# Fitting a nanobody to a KTSC domain

How do you grip a surface where aromatic rings, a methionine and an alanine lie right beside charged and amide side chains? The oily groups favor burial, while the polar ones need new partners for any water they give up. That is the problem posed by our target, a KTSC domain-containing protein from Gammaproteobacteria.

Here is the target: MNMIPVRSSAIRAIGYDTDTNQLGIQFTSHSTIYTFYNVPFRVFNELMAAPSKGNYYHAYIEGNYKG

And here is our starting nanobody: QVQLVESGGGLVQPGGSLRLSCVASGFTFSPYTAYVNGWFRQAPGKEREGLSRITSTSSGYTSYSDSVKGRFTISRDNAKNTVYLQMNSLKPEDTAVYYCARLEYSLKLGKETVYWGQGTQVTVSS

Modelled complex:
Amino acid sequence: MNMIPVRSSAIRAIGYDTDTNQLGIQFTSHSTIYTFYNVPFRVFNELMAAPSKGNYYHAYIEGNYKG
Amino acid sequence: QVQLVESGGGLVQPGGSLRLSCVASGFTFSPYTAYVNGWFRQAPGKEREGLSRITSTSSGYTSYSDSVKGRFTISRDNAKNTVYLQMNSLKPEDTAVYYCARLEYSLKLGKETVYWGQGTQVTVSS
């Protein structure tokens, strides 16, 4: 999964795999890439559009997708 | 040849409205490329400010900065490859050059590329 650097206080980089519907997130506090499974492309696209990616993550991703 | 072209700027009185358009051309679909459309502005002596973004999916998720939320509305007409910014209740502090953008994400290369239009001037003055 190829990671895309983003401008966020909480998230360093985000990746998405269209073949497997997997979302990768690297938080600014960690070196680990966390993988979330069965994530629709729509959710990835919304995350990239969000004014606060950290707030989007907590509201719509954390606890909603297996990872 | 990829291109974004803004139009619809001009001079308007406080409290007035303007609708900006951004026509895109030359972009091709790829299953390994994602994108978001956005509007930004830059006033003299200030940094470029993000105002609004809209996703490429049919659901049309939109987001706004606090400075424009409730006054500005982003929308898209996919048949015309056009993104709009409806600006209502304009204030003198909205005076700036307005840019449309395509924030393109290469899933294959792991990078963001931002395509900018040339900008259109909006002036809000009595």
């Amino acid at each position: 999964m190829n990671m895309i650097p983003v401008r966020s206080s909480a998230i360093r980089a985000i990746g998405y795999d269209t073949d497997t519907n997997q979302l990768g997130i690297q938080f600014t506090s960690h070196s680990t890439i966390y993988t979330f499974y069965n994530v629709p492309f729509r959710v990835f696209n919304e995350l990239m559009a969000a004014p606060s990616k950290g707030n989007y993550y907590h509201a719509y991703i954390e606890g909603n997708y297996k990872g | 040849q990829v291109q974004l072209v803004e139009s619809g700027g001009g001079l308007v009185q406080p409290g007035g409205s303007l609708r900006l358009s951004c026509v895109a051309s030359g972009f091709t679909f790829s299953p390994y490329t994602a994108y978001v459309n956005g509007w930004f502005r830059q006033a003299p002596g200030k940094e470029r400010e993000g105002l609004s973004r809209i996703t490429s999916t049919s659901s049309g998720y939109t987001s706004y900065s606090d400075s424009v939320k409730g006054r500005f509305t982003i929308s898209r007409d996919n048949a015309k490859n056009t993104v709009y910014l409806q600006m209502n209740s304009l204030k003198p502090e909205d005076t700036a050059v307005y840019y449309c953008a395509r924030l393109e994400y290469s899933l294959k290369l792991g990078k963001e590329t931002v395509y900018w239009g040339q900008g259109t001037q909006v002036t809000v003055s009595s």

Every structure and binding outcome here is a computational prediction, and none comes from an experiment. Numbering runs sequentially along each chain, without an antibody scheme. Substitutions are always in the binder, and each mutant is built on and compared with the best design so far, which I call the reference.

## CDR2 and the target helix

Should the binder carry T55V+K111T, its predicted affinity rises. In CDR2, valine lies against target N45 and E46 as threonine does, with a methyl replacing the hydroxyl. Position 111, in CDR3, only grazes target I4 either way. Binder S59, however, gains contact with target R42 and a hydrogen bond to E46, so CDR2 may settle better. We cannot separate the two substitutions, and both enter the reference.

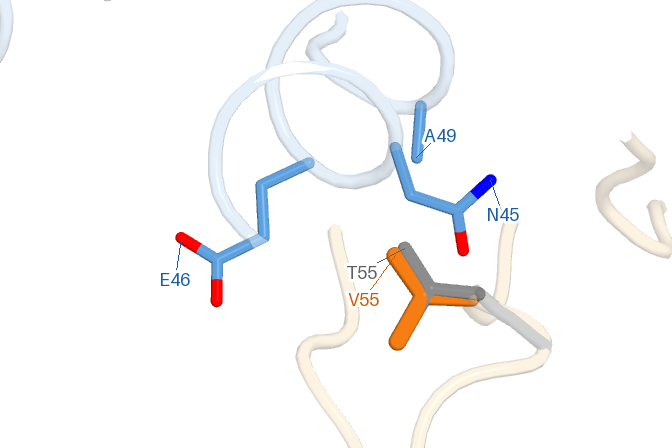
T55V beside target N45, E46 and A49, with the old side chain gray, the new one orange and target residues blue. Dashes in these pictures mark polar contacts in a single prediction; the discussion ignores those that don't recur across predictions.

Y61N appears highly detrimental to modelled binding. The CDR2 tyrosine spreads across target E46, A49, A50 and Y56, whereas the asparagine mutant has no dependable placement. A small polar amide probably cannot replace that broad ring.

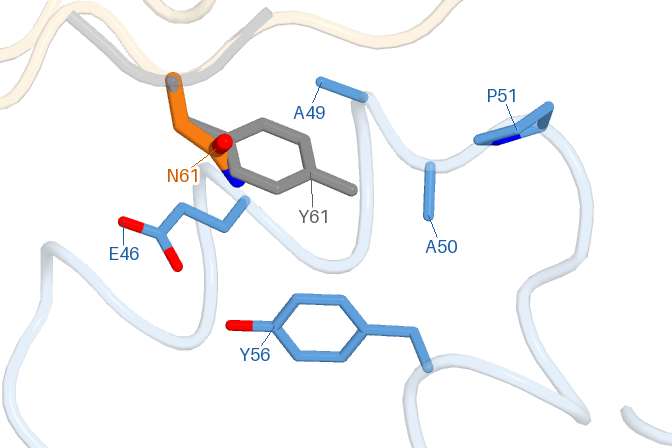
Y61N overlaid on the reference pose, with target E46, A49, A50, P51 and Y56.

T57N in CDR2 is expected to lower affinity sharply. Threonine rests against target F41 and N45. Asparagine instead touches R42 and hydrogen-bonds to N45, while binder S59 loses its contact with R42. The new bond apparently cannot repay the lost packing.

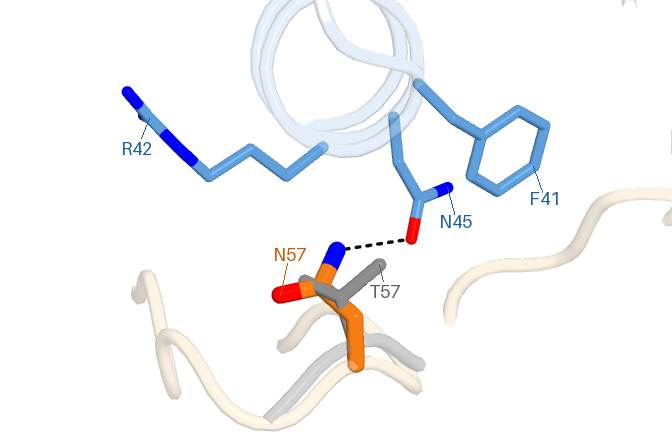
T57N with target F41, R42 and N45.

Predicted binding under Y61F+T111M is severely impaired. Phenylalanine keeps target E46, A49 and Y56 but loses A50, and methionine merely brushes target I4, like threonine. The tyrosine hydroxyl may matter, although the methionine could share the blame.

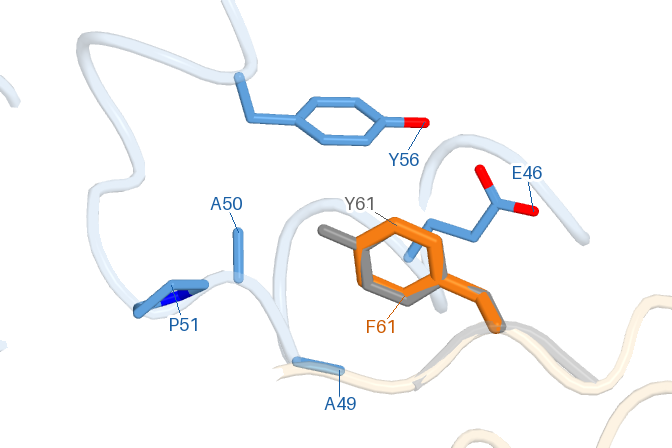
Y61F with target E46, A49, A50, P51 and Y56.

## CDR1 and its surroundings

Y35F+S106G makes computed binding much weaker. In the reference, Y35 of CDR1 hydrogen-bonds through its backbone to target N45, and S106 of CDR3 skims target I4. The mutant cannot be placed reliably. Phenylalanine could make the same backbone bond, so these contacts do not explain the loss.

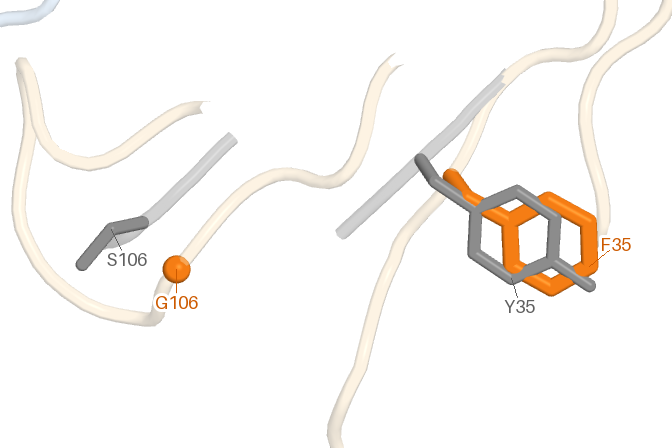
Y35F+S106G overlaid on the reference pose.

Should the binder carry F29S+V36L, we expect its affinity to rise. Both sit in CDR1, where position 29 makes no lasting target contact before or after. Valine at 36 touches target A49, and the longer leucine reaches M48 as well, although binder L107 loses its backbone hydrogen bond to target N2. Extra nonpolar burial is a plausible explanation, but F29S may contribute. Both join the reference.

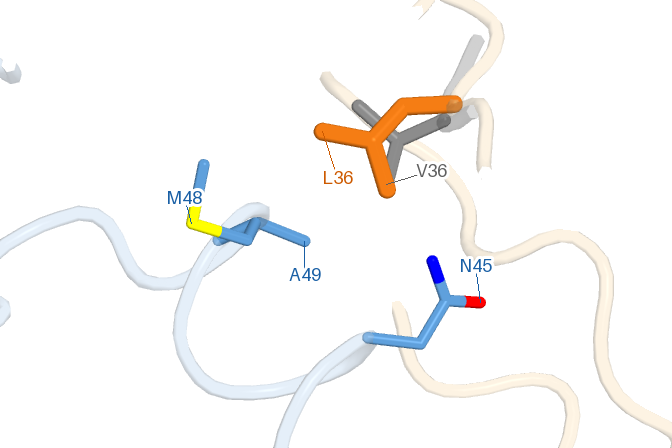
V36L with target N45, M48 and A49.

Y35N appears very damaging to predicted binding. The backbone hydrogen bond to target N45 fades to a glancing touch, and binder Y61 loses target A50. Elsewhere, binder A34 gains target F44 and binder L107 recovers its bond to N2, without rescuing the mutant. Perhaps tyrosine helps hold the CDR1 backbone in position.

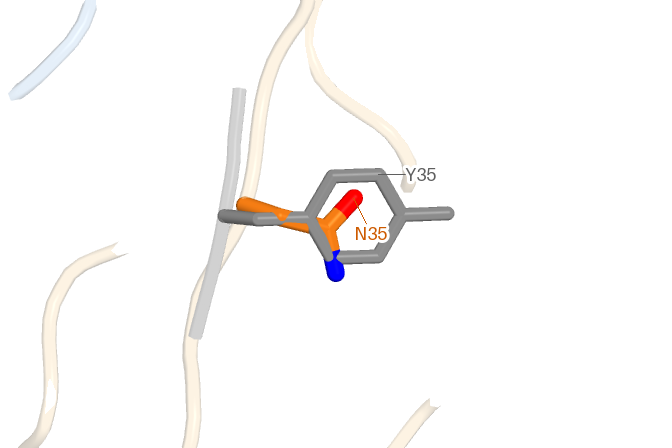
A close view of Y35N in the binder.

## CDR2 beside target F41

T57L is expected to cost a great deal of affinity. In the current reference, threonine touches target F41 and N45 and makes a backbone hydrogen bond to N45. Leucine keeps F41 and meets R42 but gives up N45, and binder S59 loses its hydrogen bond to target E46. The larger side chain may displace the loop.

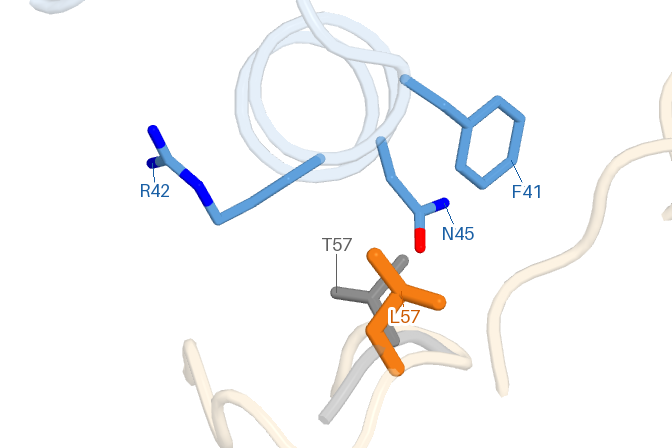
T57L with target F41, R42 and N45.

Modelled binding under T57K is badly impaired. Threonine's contacts with target F41 and N45 give way to a complex too uncertain to interpret. With an amide, a larger hydrocarbon and a long cation all faring poorly, I infer that this spot favors threonine's compact, branched shape.

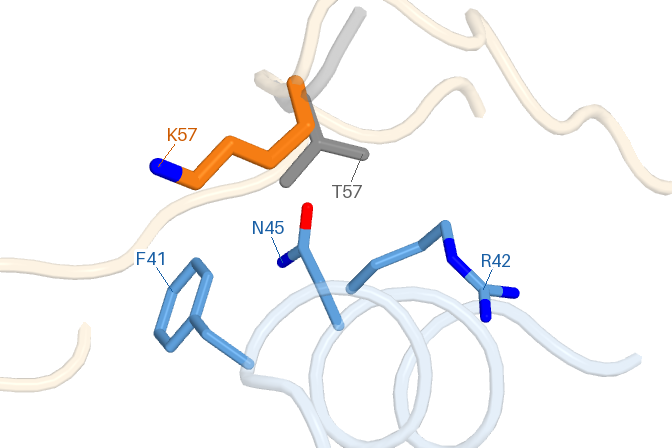
T57K overlaid on the reference pose, with target F41, R42 and N45.

## CDR3 and the target's N-terminal segment

S106Y makes predicted binding weaker. Serine's faint touch on target I4 disappears, and the ring finds no stable partner on the target. Binder K108 gains a salt bridge to target D19, so the contacts alone leave the decline unclear.

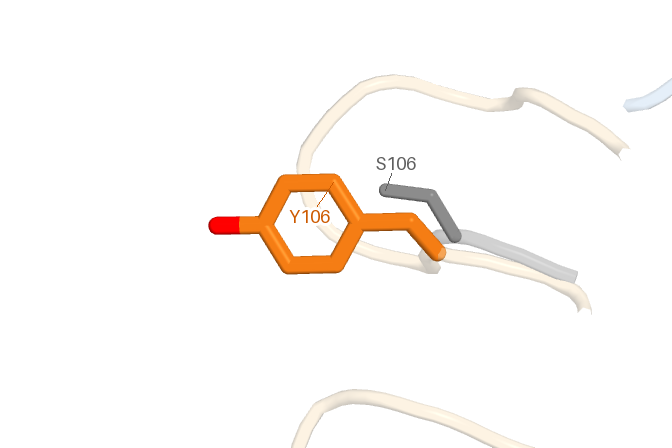
A close view of S106Y in the binder.

Should the binder carry G110Q, its computed affinity falls steeply. This CDR3 glycine passes lightly along target N2, M3, I4 and P5, and with glutamine no trustworthy arrangement emerges. There may be no room for a side chain, or the loop may need backbone angles that glycine adopts most easily.

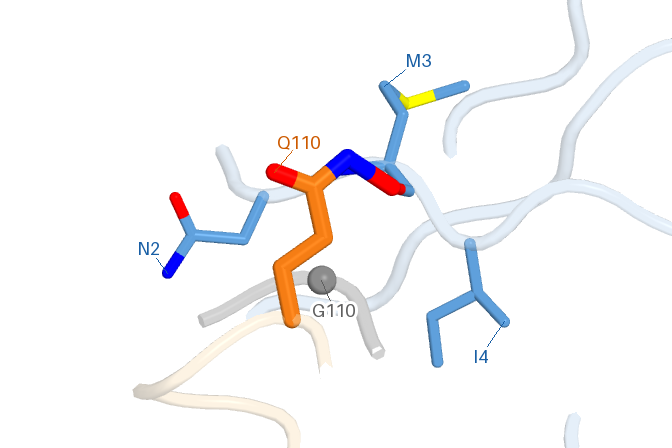
G110Q with target N2, M3 and I4.

L36Y+S106M appears strongly detrimental in the predictions. Tyrosine touches target M48 and A49 as leucine does, while methionine loses serine's slight contact with I4. Binder A34 gains target F44, and binder L107 regains its bond to N2. Against that, binder P31 loses a backbone hydrogen bond to target T18, and binder S59 and Y61 come away from target R42 and A49, respectively. Added bulk may shift the interface, though we cannot say which substitution is responsible.

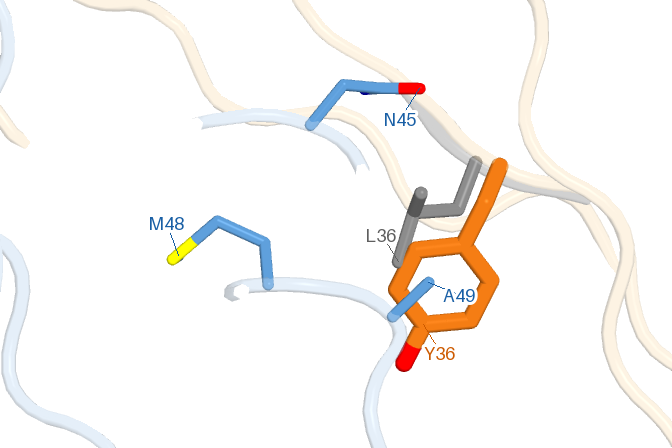
L36Y with target N45, M48 and A49.

S106D in the binder is expected to raise affinity. Aspartate only brushes target I4, just as serine does, so the contacts offer no explanation. Its negative charge might help, or its short side chain might steady CDR3. We carry it into the reference.

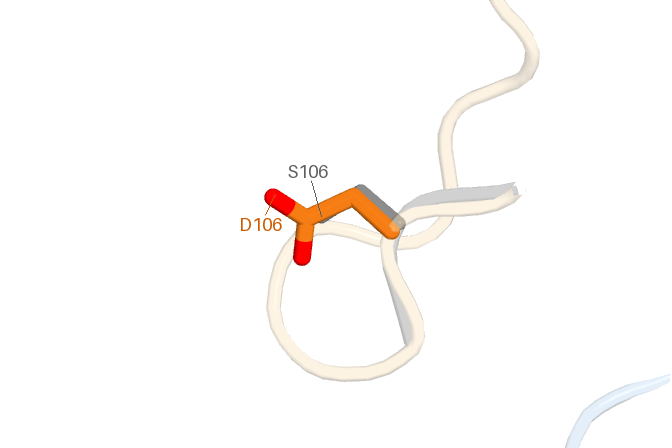
A close view of S106D in the binder.

Computed binding under D106G+G110T is greatly impaired. The reference residues lightly touch the target's N-terminal segment, D106 at I4 and G110 from N2 to P5, while the mutant has no convincing bound arrangement. That fits a need for glycine at 110, but the aspartate is lost too.

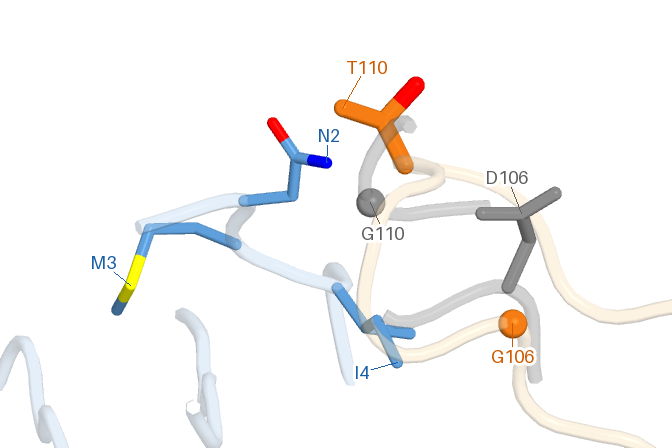
D106G+G110T with target N2, M3 and I4.

S59G+Y105K makes predicted binding far weaker. Glycine removes the CDR2 side chain at a position that touches target R42 and hydrogen-bonds to E46. Lysine replaces a CDR3 ring lying against target I4 and M48. The new contacts cannot be assigned with confidence, and either change could hurt.

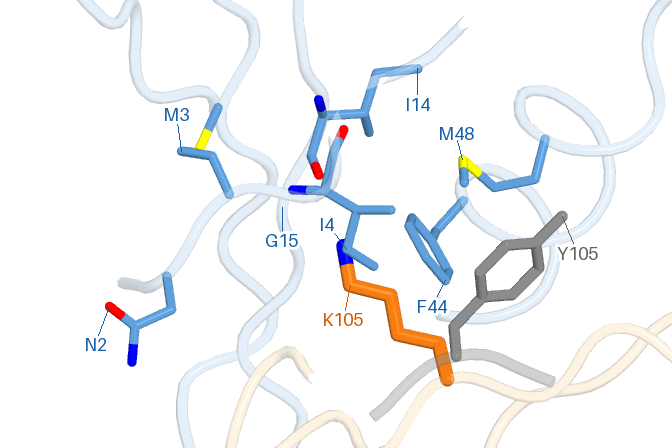
Y105K overlaid on the reference pose, with target residues including I4, F44 and M48.

Should the binder carry Y105R alone, its expected affinity drops sharply. Again the ring against target I4 and M48 is gone, and no reliable complex results. These nonpolar side chains probably suit an aromatic face better than a flexible cation, which would fit the lysine mutant as well.

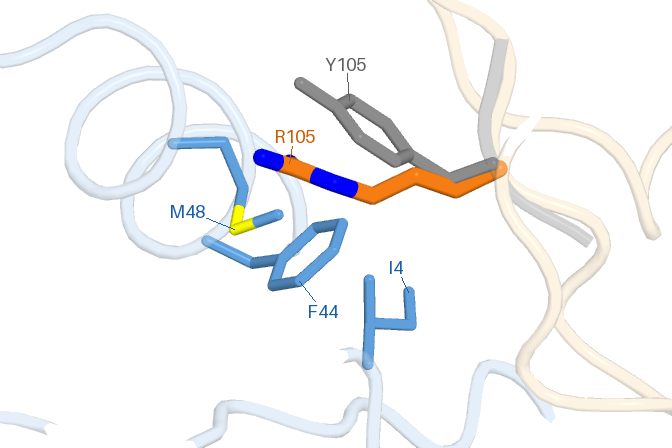
Y105R overlaid on the reference pose, with target I4, F44 and M48.

## The whole interface

The best design carries F29S+V36L+T55V+S106D+K111T and is predicted to bind far better than the start, with a confidently modelled interface.

Its sequence is: QVQLVESGGGLVQPGGSLRLSCVASGFTSSPYTAYLNGWFRQAPGKEREGLSRIVSTSSGYTSYSDSVKGRFTISRDNAKNTVYLQMNSLKPEDTAVYYCARLEYDLKLGTETVYWGQGTQVTVSS

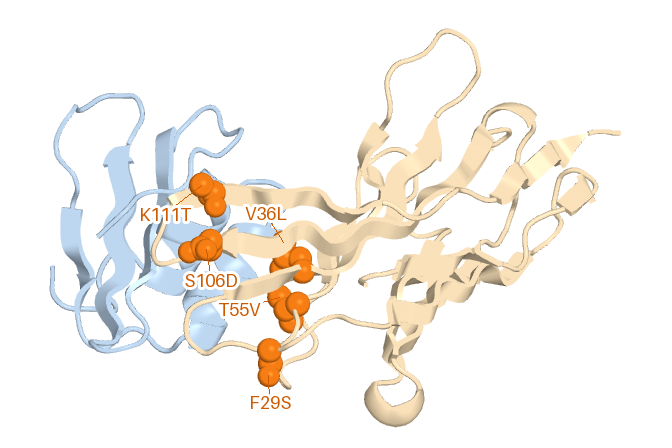
The final complex, with the target pale blue, the binder pale orange and side chains that differ from the start as orange spheres.

So what does this target want? Along its helix, the predictions favor tyrosine at binder position 61, covering target E46 and A49 and reaching Y56, and compact threonine at 57 against target F41. They favor leucine at 36 over target M48 and A49, and valine at 55, though each arrives with a companion substitution. The polar groups find partners too: binder Y35 and S56 hydrogen-bond to target N45, and binder S59 to target E46.

In CDR3, the predictions favor tyrosine at 105 against target I4 and M48, aspartate at 106 and glycine at 110, with binder L107 retained against target Y16 and F44. They disfavor trading the tyrosines at 35, 61 or 105 for the amide or cationic side chains tried there, enlarging 57, putting a ring at 106 or adding a side chain at 110. The favored binder covers the oily patches with side chains that fit, while keeping its hydrogen bonds to the helix.